The target was a phosphotransferase family protein from Cellvibrionaceae: MAEQNILQAILAGWRDWPLPLDAPPKVLGPIPGGRTNRNIQLQVPGSTRSIILRINNPRGRHLGIDRDDEAQIVHTAALAGITPEPIYRDPAHRFALLPYVQARTWNPADMANPEQRKRLLALLQRVRRLSPATGRRSYLRYLQQYWTQLESSAAIDAQLRDRWHHFLPRLEAFDQGDWPAELTHHDLIAENILDTGSQLYLIDWEYAALGHADIDRWCIDPQLVTEPFIHELAQWTNDLWEAVLRLLKSQNSKG

The starting minibinder had 63 residues: MSEAERRLREILERNAPYLRRFADYLFPGDEEESFRRYVKYAMRHAGDLTREEVKEIVREVLF

The site comprised the target's proline-rich loop around P18 to D22, a loop from V44 to R49, and a neighbouring surface including I51, E85, I87 and P99. The binder laid its first helix across these, with its second helix near target P20 and D22. All structures and binding changes described here were computed from modelled interfaces, not measured. Each design was built on the best so far, the incumbent, and compared with it.

The first replacement was R to W at position 37, where arginine formed a salt bridge with target D22 and hydrogen-bonded to the backbone of P20 and P45. Predicted affinity decreased sharply. Tryptophan lay against target P20, L21 and V44, but nonpolar contact apparently could not repay the lost polar bonds.

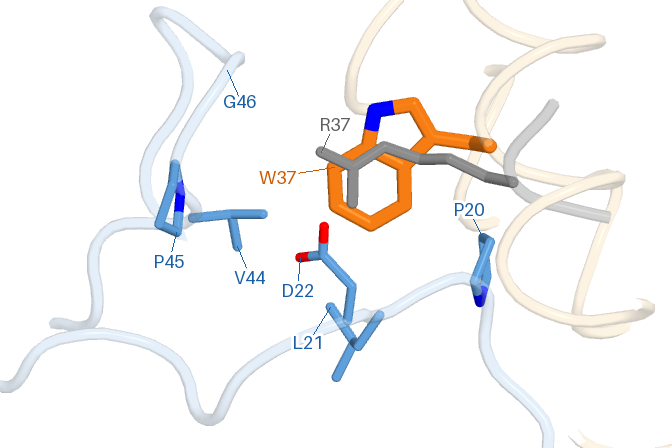
R to W at position 37, with the old side chain gray, the new one orange, and target residues including P20, D22 and P45 blue. These views use one predicted model apiece and draw its polar contacts as dashes; the text goes by what most predictions agree on, which may be fewer bonds.

Next came R to K at position 21 and F to V at position 27. The arginine had paired with target E85 and touched I87, while the phenylalanine rested on S47. This design scored below the incumbent. Lysine kept the salt bridge but lost I87, and valine made no lasting contact, so either shortening could have been responsible.

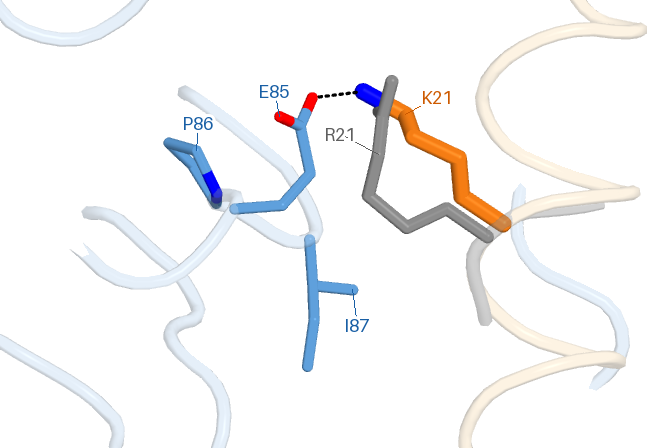
R to K at position 21, beside target E85, P86 and I87.

Y to F at position 18 accompanied Y to W at position 25. Binder Y18 had touched target P18 and Y88; Y25 lay among target R49, I51, I87 and P99, hydrogen-bonding to the backbone of S50 and Y100. Predicted binding was weaker. Phenylalanine only grazed the target, while tryptophan lost I87 and those backbone bonds, suggesting that tyrosine's shape and hydroxyl mattered at one or both positions.

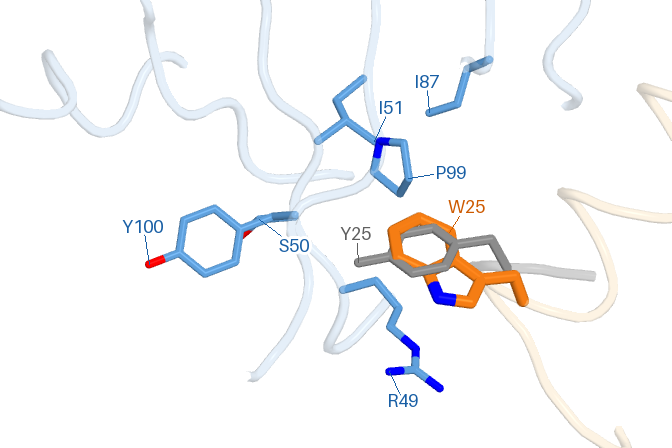
Y to W at position 25, among target R49, S50, I51, I87, P99 and Y100.

L to N at position 26 changed a first-helix residue that touched target V44, S47, R49 and I51. The modelled interface improved, and this became the incumbent. Asparagine gave up R49 and I51 but added a hydrogen bond to S47 alongside the existing backbone one, plausibly a good trade beside a polar loop residue.

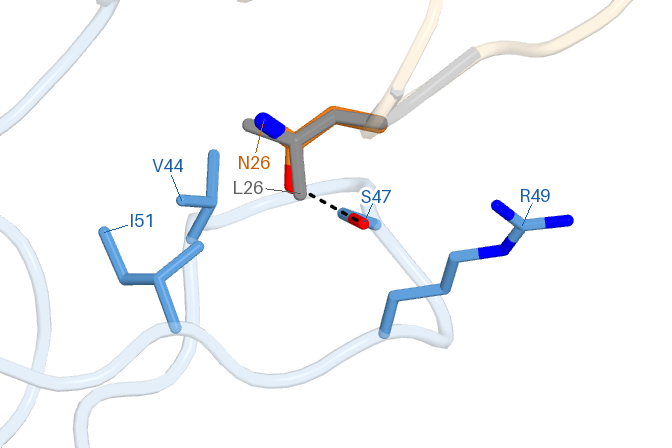
L to N at position 26, with target V44, S47, R49 and I51.

The following design combined P to E at position 28, a loop residue against target R49, with R to H at position 36, a salt-bridge partner of target D22. It was predicted to bind worse. Glutamate paired with R49, but histidine lost D22. That loss, or a loop loosened by removing proline, may have outweighed the new charge pair.

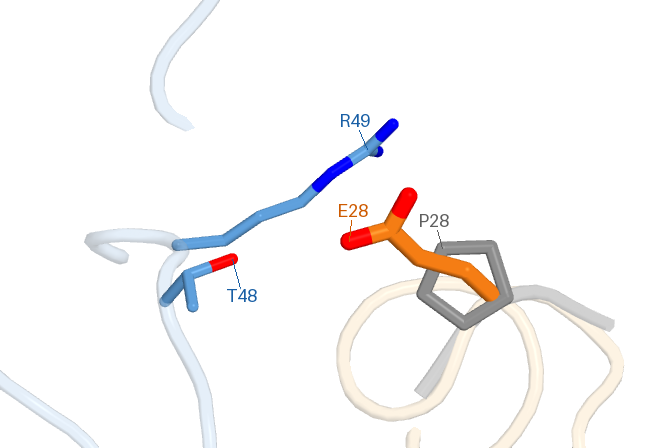
P to E at position 28, near target T48 and R49.

A to S at position 16 altered a first-helix residue with no persistent target contact. Predicted affinity was essentially unchanged, and alanine stayed. Serine likewise found no partner on the target.

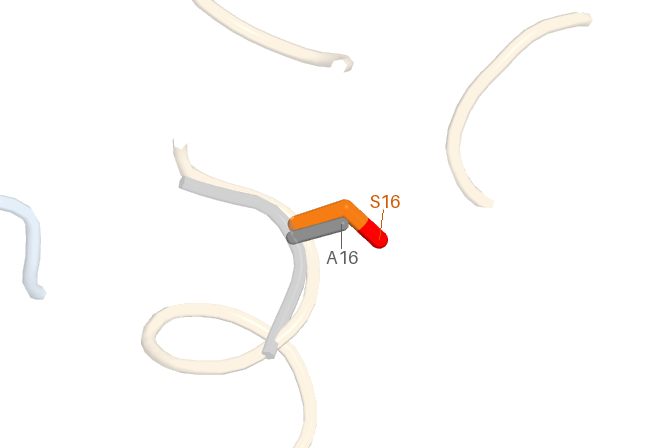
A to S at position 16, with no target residue near enough to draw.

R to H at position 21 was paired with Y to M at position 25. Arginine here engaged target E85 and the P86 backbone, and tyrosine occupied its patch around target I51. The modelled interface deteriorated greatly. Histidine bonded to the E85 backbone without a salt bridge; methionine kept I87 and P99 but lost I51 and the bonds to S50 and Y100. Both losses probably contributed.

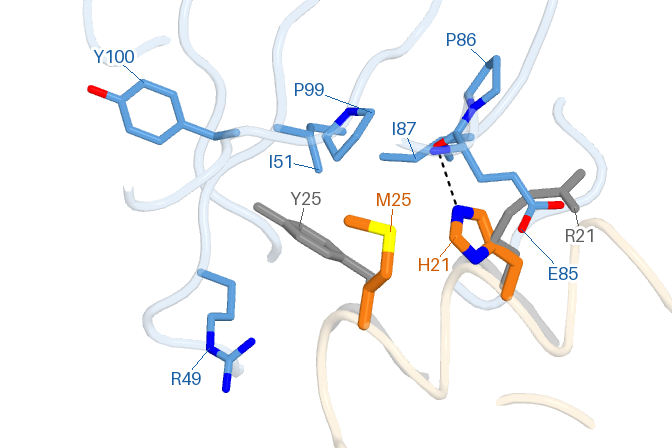
Y to M at position 25 and R to H at position 21, with target I51, E85, I87 and P99.

E to P at position 31 fell early in the second helix, where glutamate had no regular contact with the target. The design scored about level with the incumbent and was not kept. Proline made no contact either, and was presumably tolerated because a helix's first turn accommodates it.

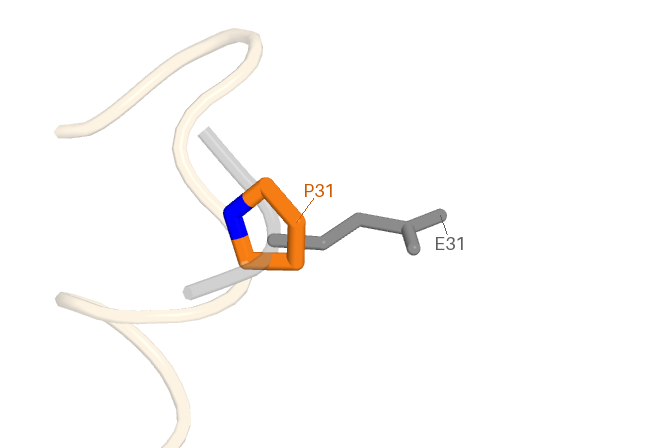
E to P at position 31, with no target residue within drawing range.

Then came F to G at position 22 with N to F at position 26. Binder F22 had covered target L19, P20, L21, V44 and I87, while N26 bonded to target S47. Predicted affinity increased, and both replacements were carried forward. Glycine hardly reached the target, but the new ring, one helical turn along, took over P20, L21, V44 and I87, and its backbone still bonded to S47. Glycine may have cleared room for it, although neither change was tested alone.

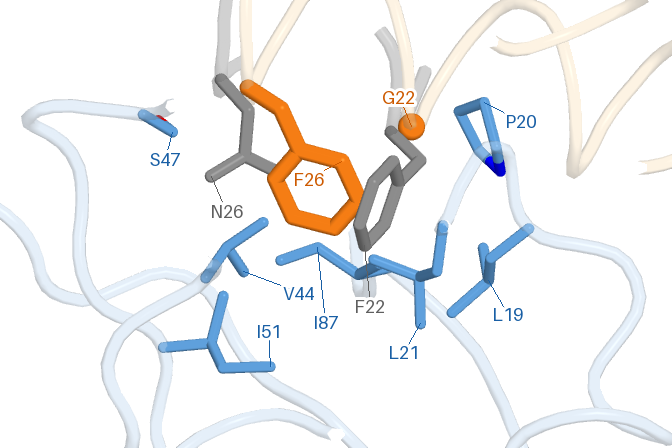
N to F at position 26 and F to G at position 22, against target P20, L21, V44, S47 and I87.

K to H at position 40 exchanged a second-helix residue resting against target D22. Predicted binding hardly moved, so lysine remained. Histidine made the same contact, which suggests that a full positive charge was unnecessary here.

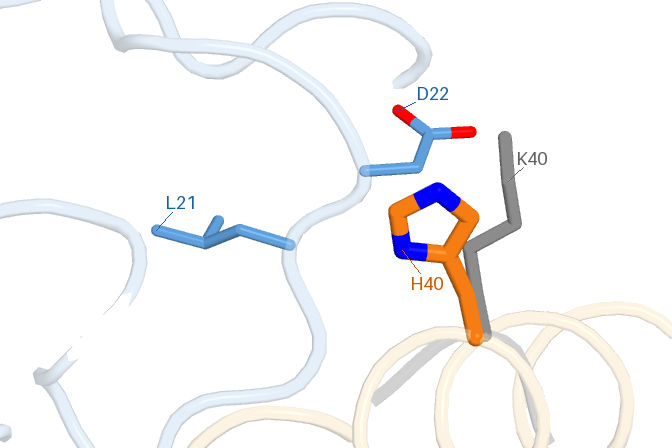
K to H at position 40, beside target L21 and D22.

Three replacements arrived together: L to F at position 19, F to Y at position 27 and Y to M at position 38. The leucine had touched target P18 and L19, the phenylalanine S47, and the tyrosine P20. This design was predicted to bind better and became the incumbent. Binder F19 retained leucine's partners, and M38 only brushed P20. Binder Y27 lay against target P20, G46 and S47 and hydrogen-bonded to the backbone of P20 and P45. Its hydroxyl bridging the target's loops is an attractive explanation, but the credit belongs to the set.

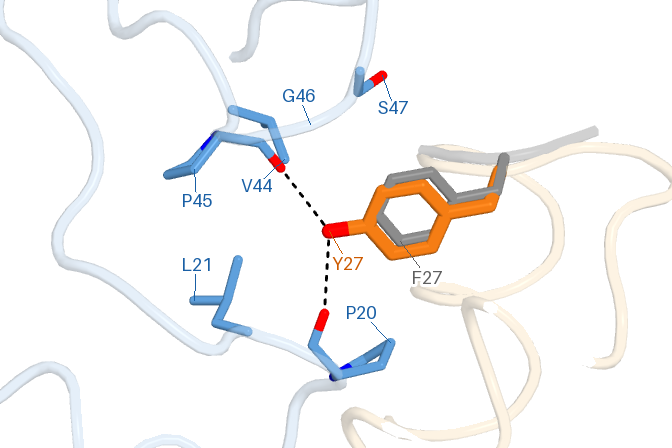
F to Y at position 27, with target P20, P45, G46 and S47.

F to E at position 19 replaced the ring lying on target P18 and L19. Predicted binding was far weaker. Glutamate made a main-chain hydrogen bond with P18 but lost L19, while binder Y27 lost its bond to target P45 and binder R36 its salt bridge. A charge was probably costly against this nonpolar stretch.

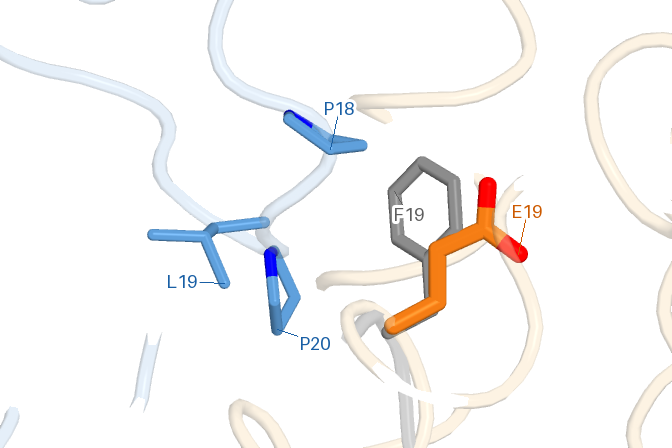
F to E at position 19, by target P18, L19 and P20.

N to L at position 15 and Y to D at position 41 both changed residues touching target P18. The result scored far below the incumbent. Leucine held that contact, whereas aspartate lost it and merely skimmed target L19; binder Y18 and F26 also left target I87. Exchanging a ring for a short acid beside proline seems the likelier cause, though it was not isolated.

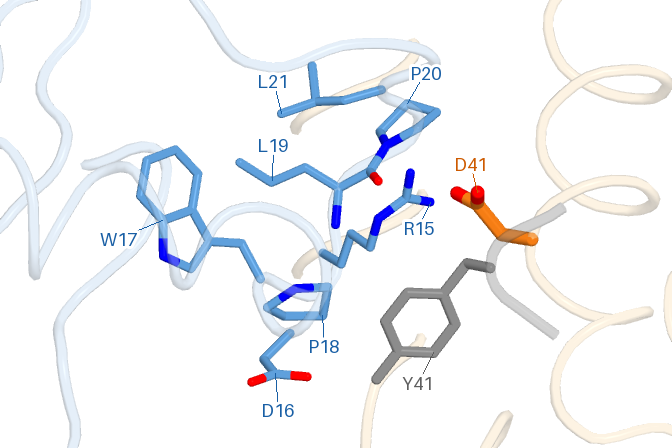
Y to D at position 41, along target R15 to L21.

Another design joined S to D at position 34, R to K at position 36 and Y to F at position 41. Serine had grazed target P20, arginine had paired with D22, and tyrosine had rested on P18. Predicted affinity decreased steeply. Phenylalanine touched target D16, W17 and P18, but lysine lost D22, and binder Y27 lost its hold on P20. Aspartate still only grazed P20, though its charge may have disturbed that corner.

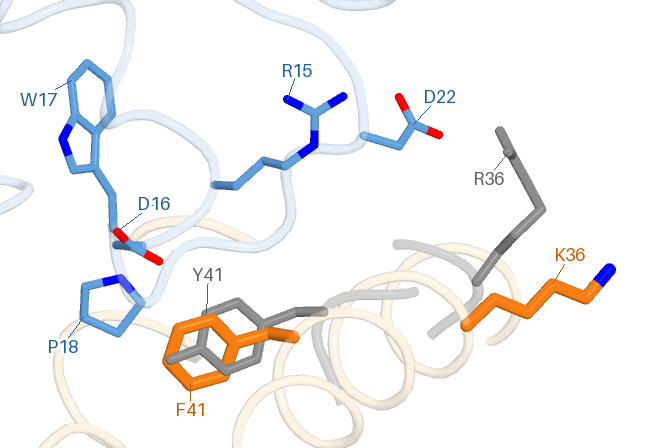
Y to F at position 41 and R to K at position 36, with target D16, W17, P18 and D22.

N to M at position 15 and R to Y at position 21 were also combined with R to K at position 36. Asparagine had touched target P18, binder R21 had engaged target E85 and P86, and binder R36 had paired with D22. The design was predicted to bind much worse. Methionine kept P18 and tyrosine lay along E85 to I87, but neither former arginine position retained its salt bridge, a likely source of the penalty.

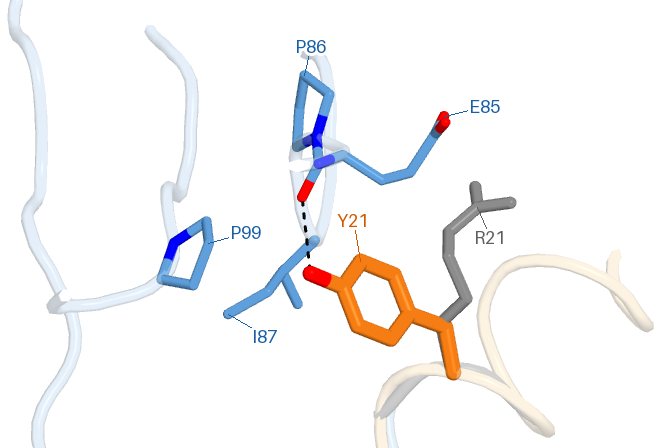
R to Y at position 21, near target E85, P86, I87 and P99.

K to T at position 40 shortened the side chain lying against target D22. The modelled interface was about as good as before, and the incumbent stood. Threonine still reached D22, consistent with an undemanding position.

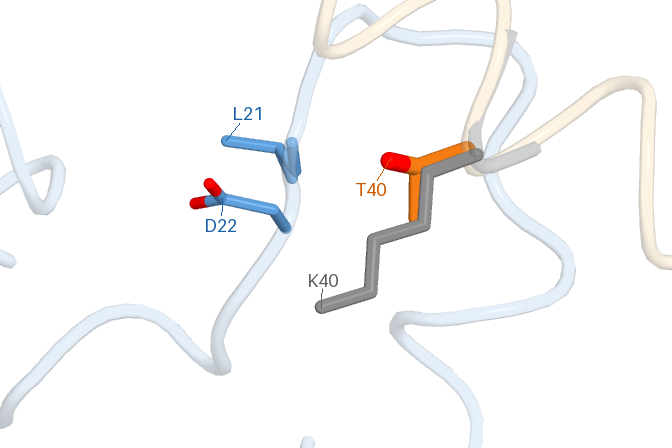
K to T at position 40, next to target L21 and D22.

The best design carried F19, G22, F26, Y27 and M38. Its interface was modelled with confidence, and it was predicted to bind far better than the start: MSEAERRLREILERNAPYFRRGADYFYPGDEEESFRRMVKYAMRHAGDLTREEVKEIVREVLF

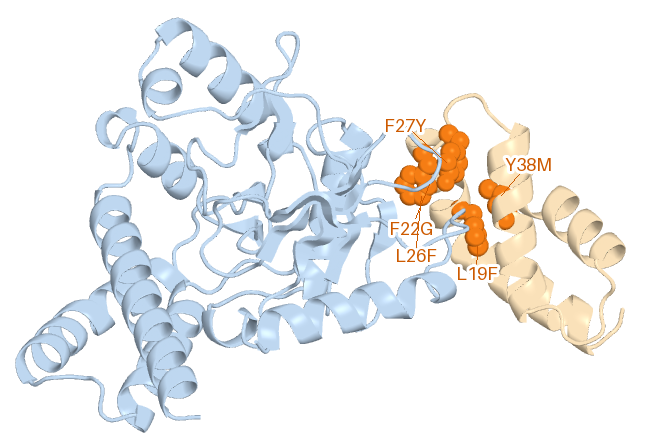
The final complex, with the target pale blue, the binder pale orange, and side chains that differ from the start as orange spheres.

The predictions favor a binder with an aromatic centre and arginines at its flanks. Phenylalanine at 26, paired with glycine at 22, covers the target's nonpolar patch of P20, L21, V44 and I87, while rings at 18, 19 and 41 gather around target P18. Tyrosines at 25 and 27 combine packing with hydrogen bonds to the target's backbone. Arginine at 21 meets target E85, and arginines at 36 and 37 meet D22. Binder positions 16, 31 and 40 tolerated the replacements tried.

The clearest things to avoid are an acid at 19 and tryptophan at 37, each tested alone. Evidence from combined replacements also argues against an acid at 41, against replacing tyrosine at 25, and against giving up arginine at 21 or 36, even for lysine.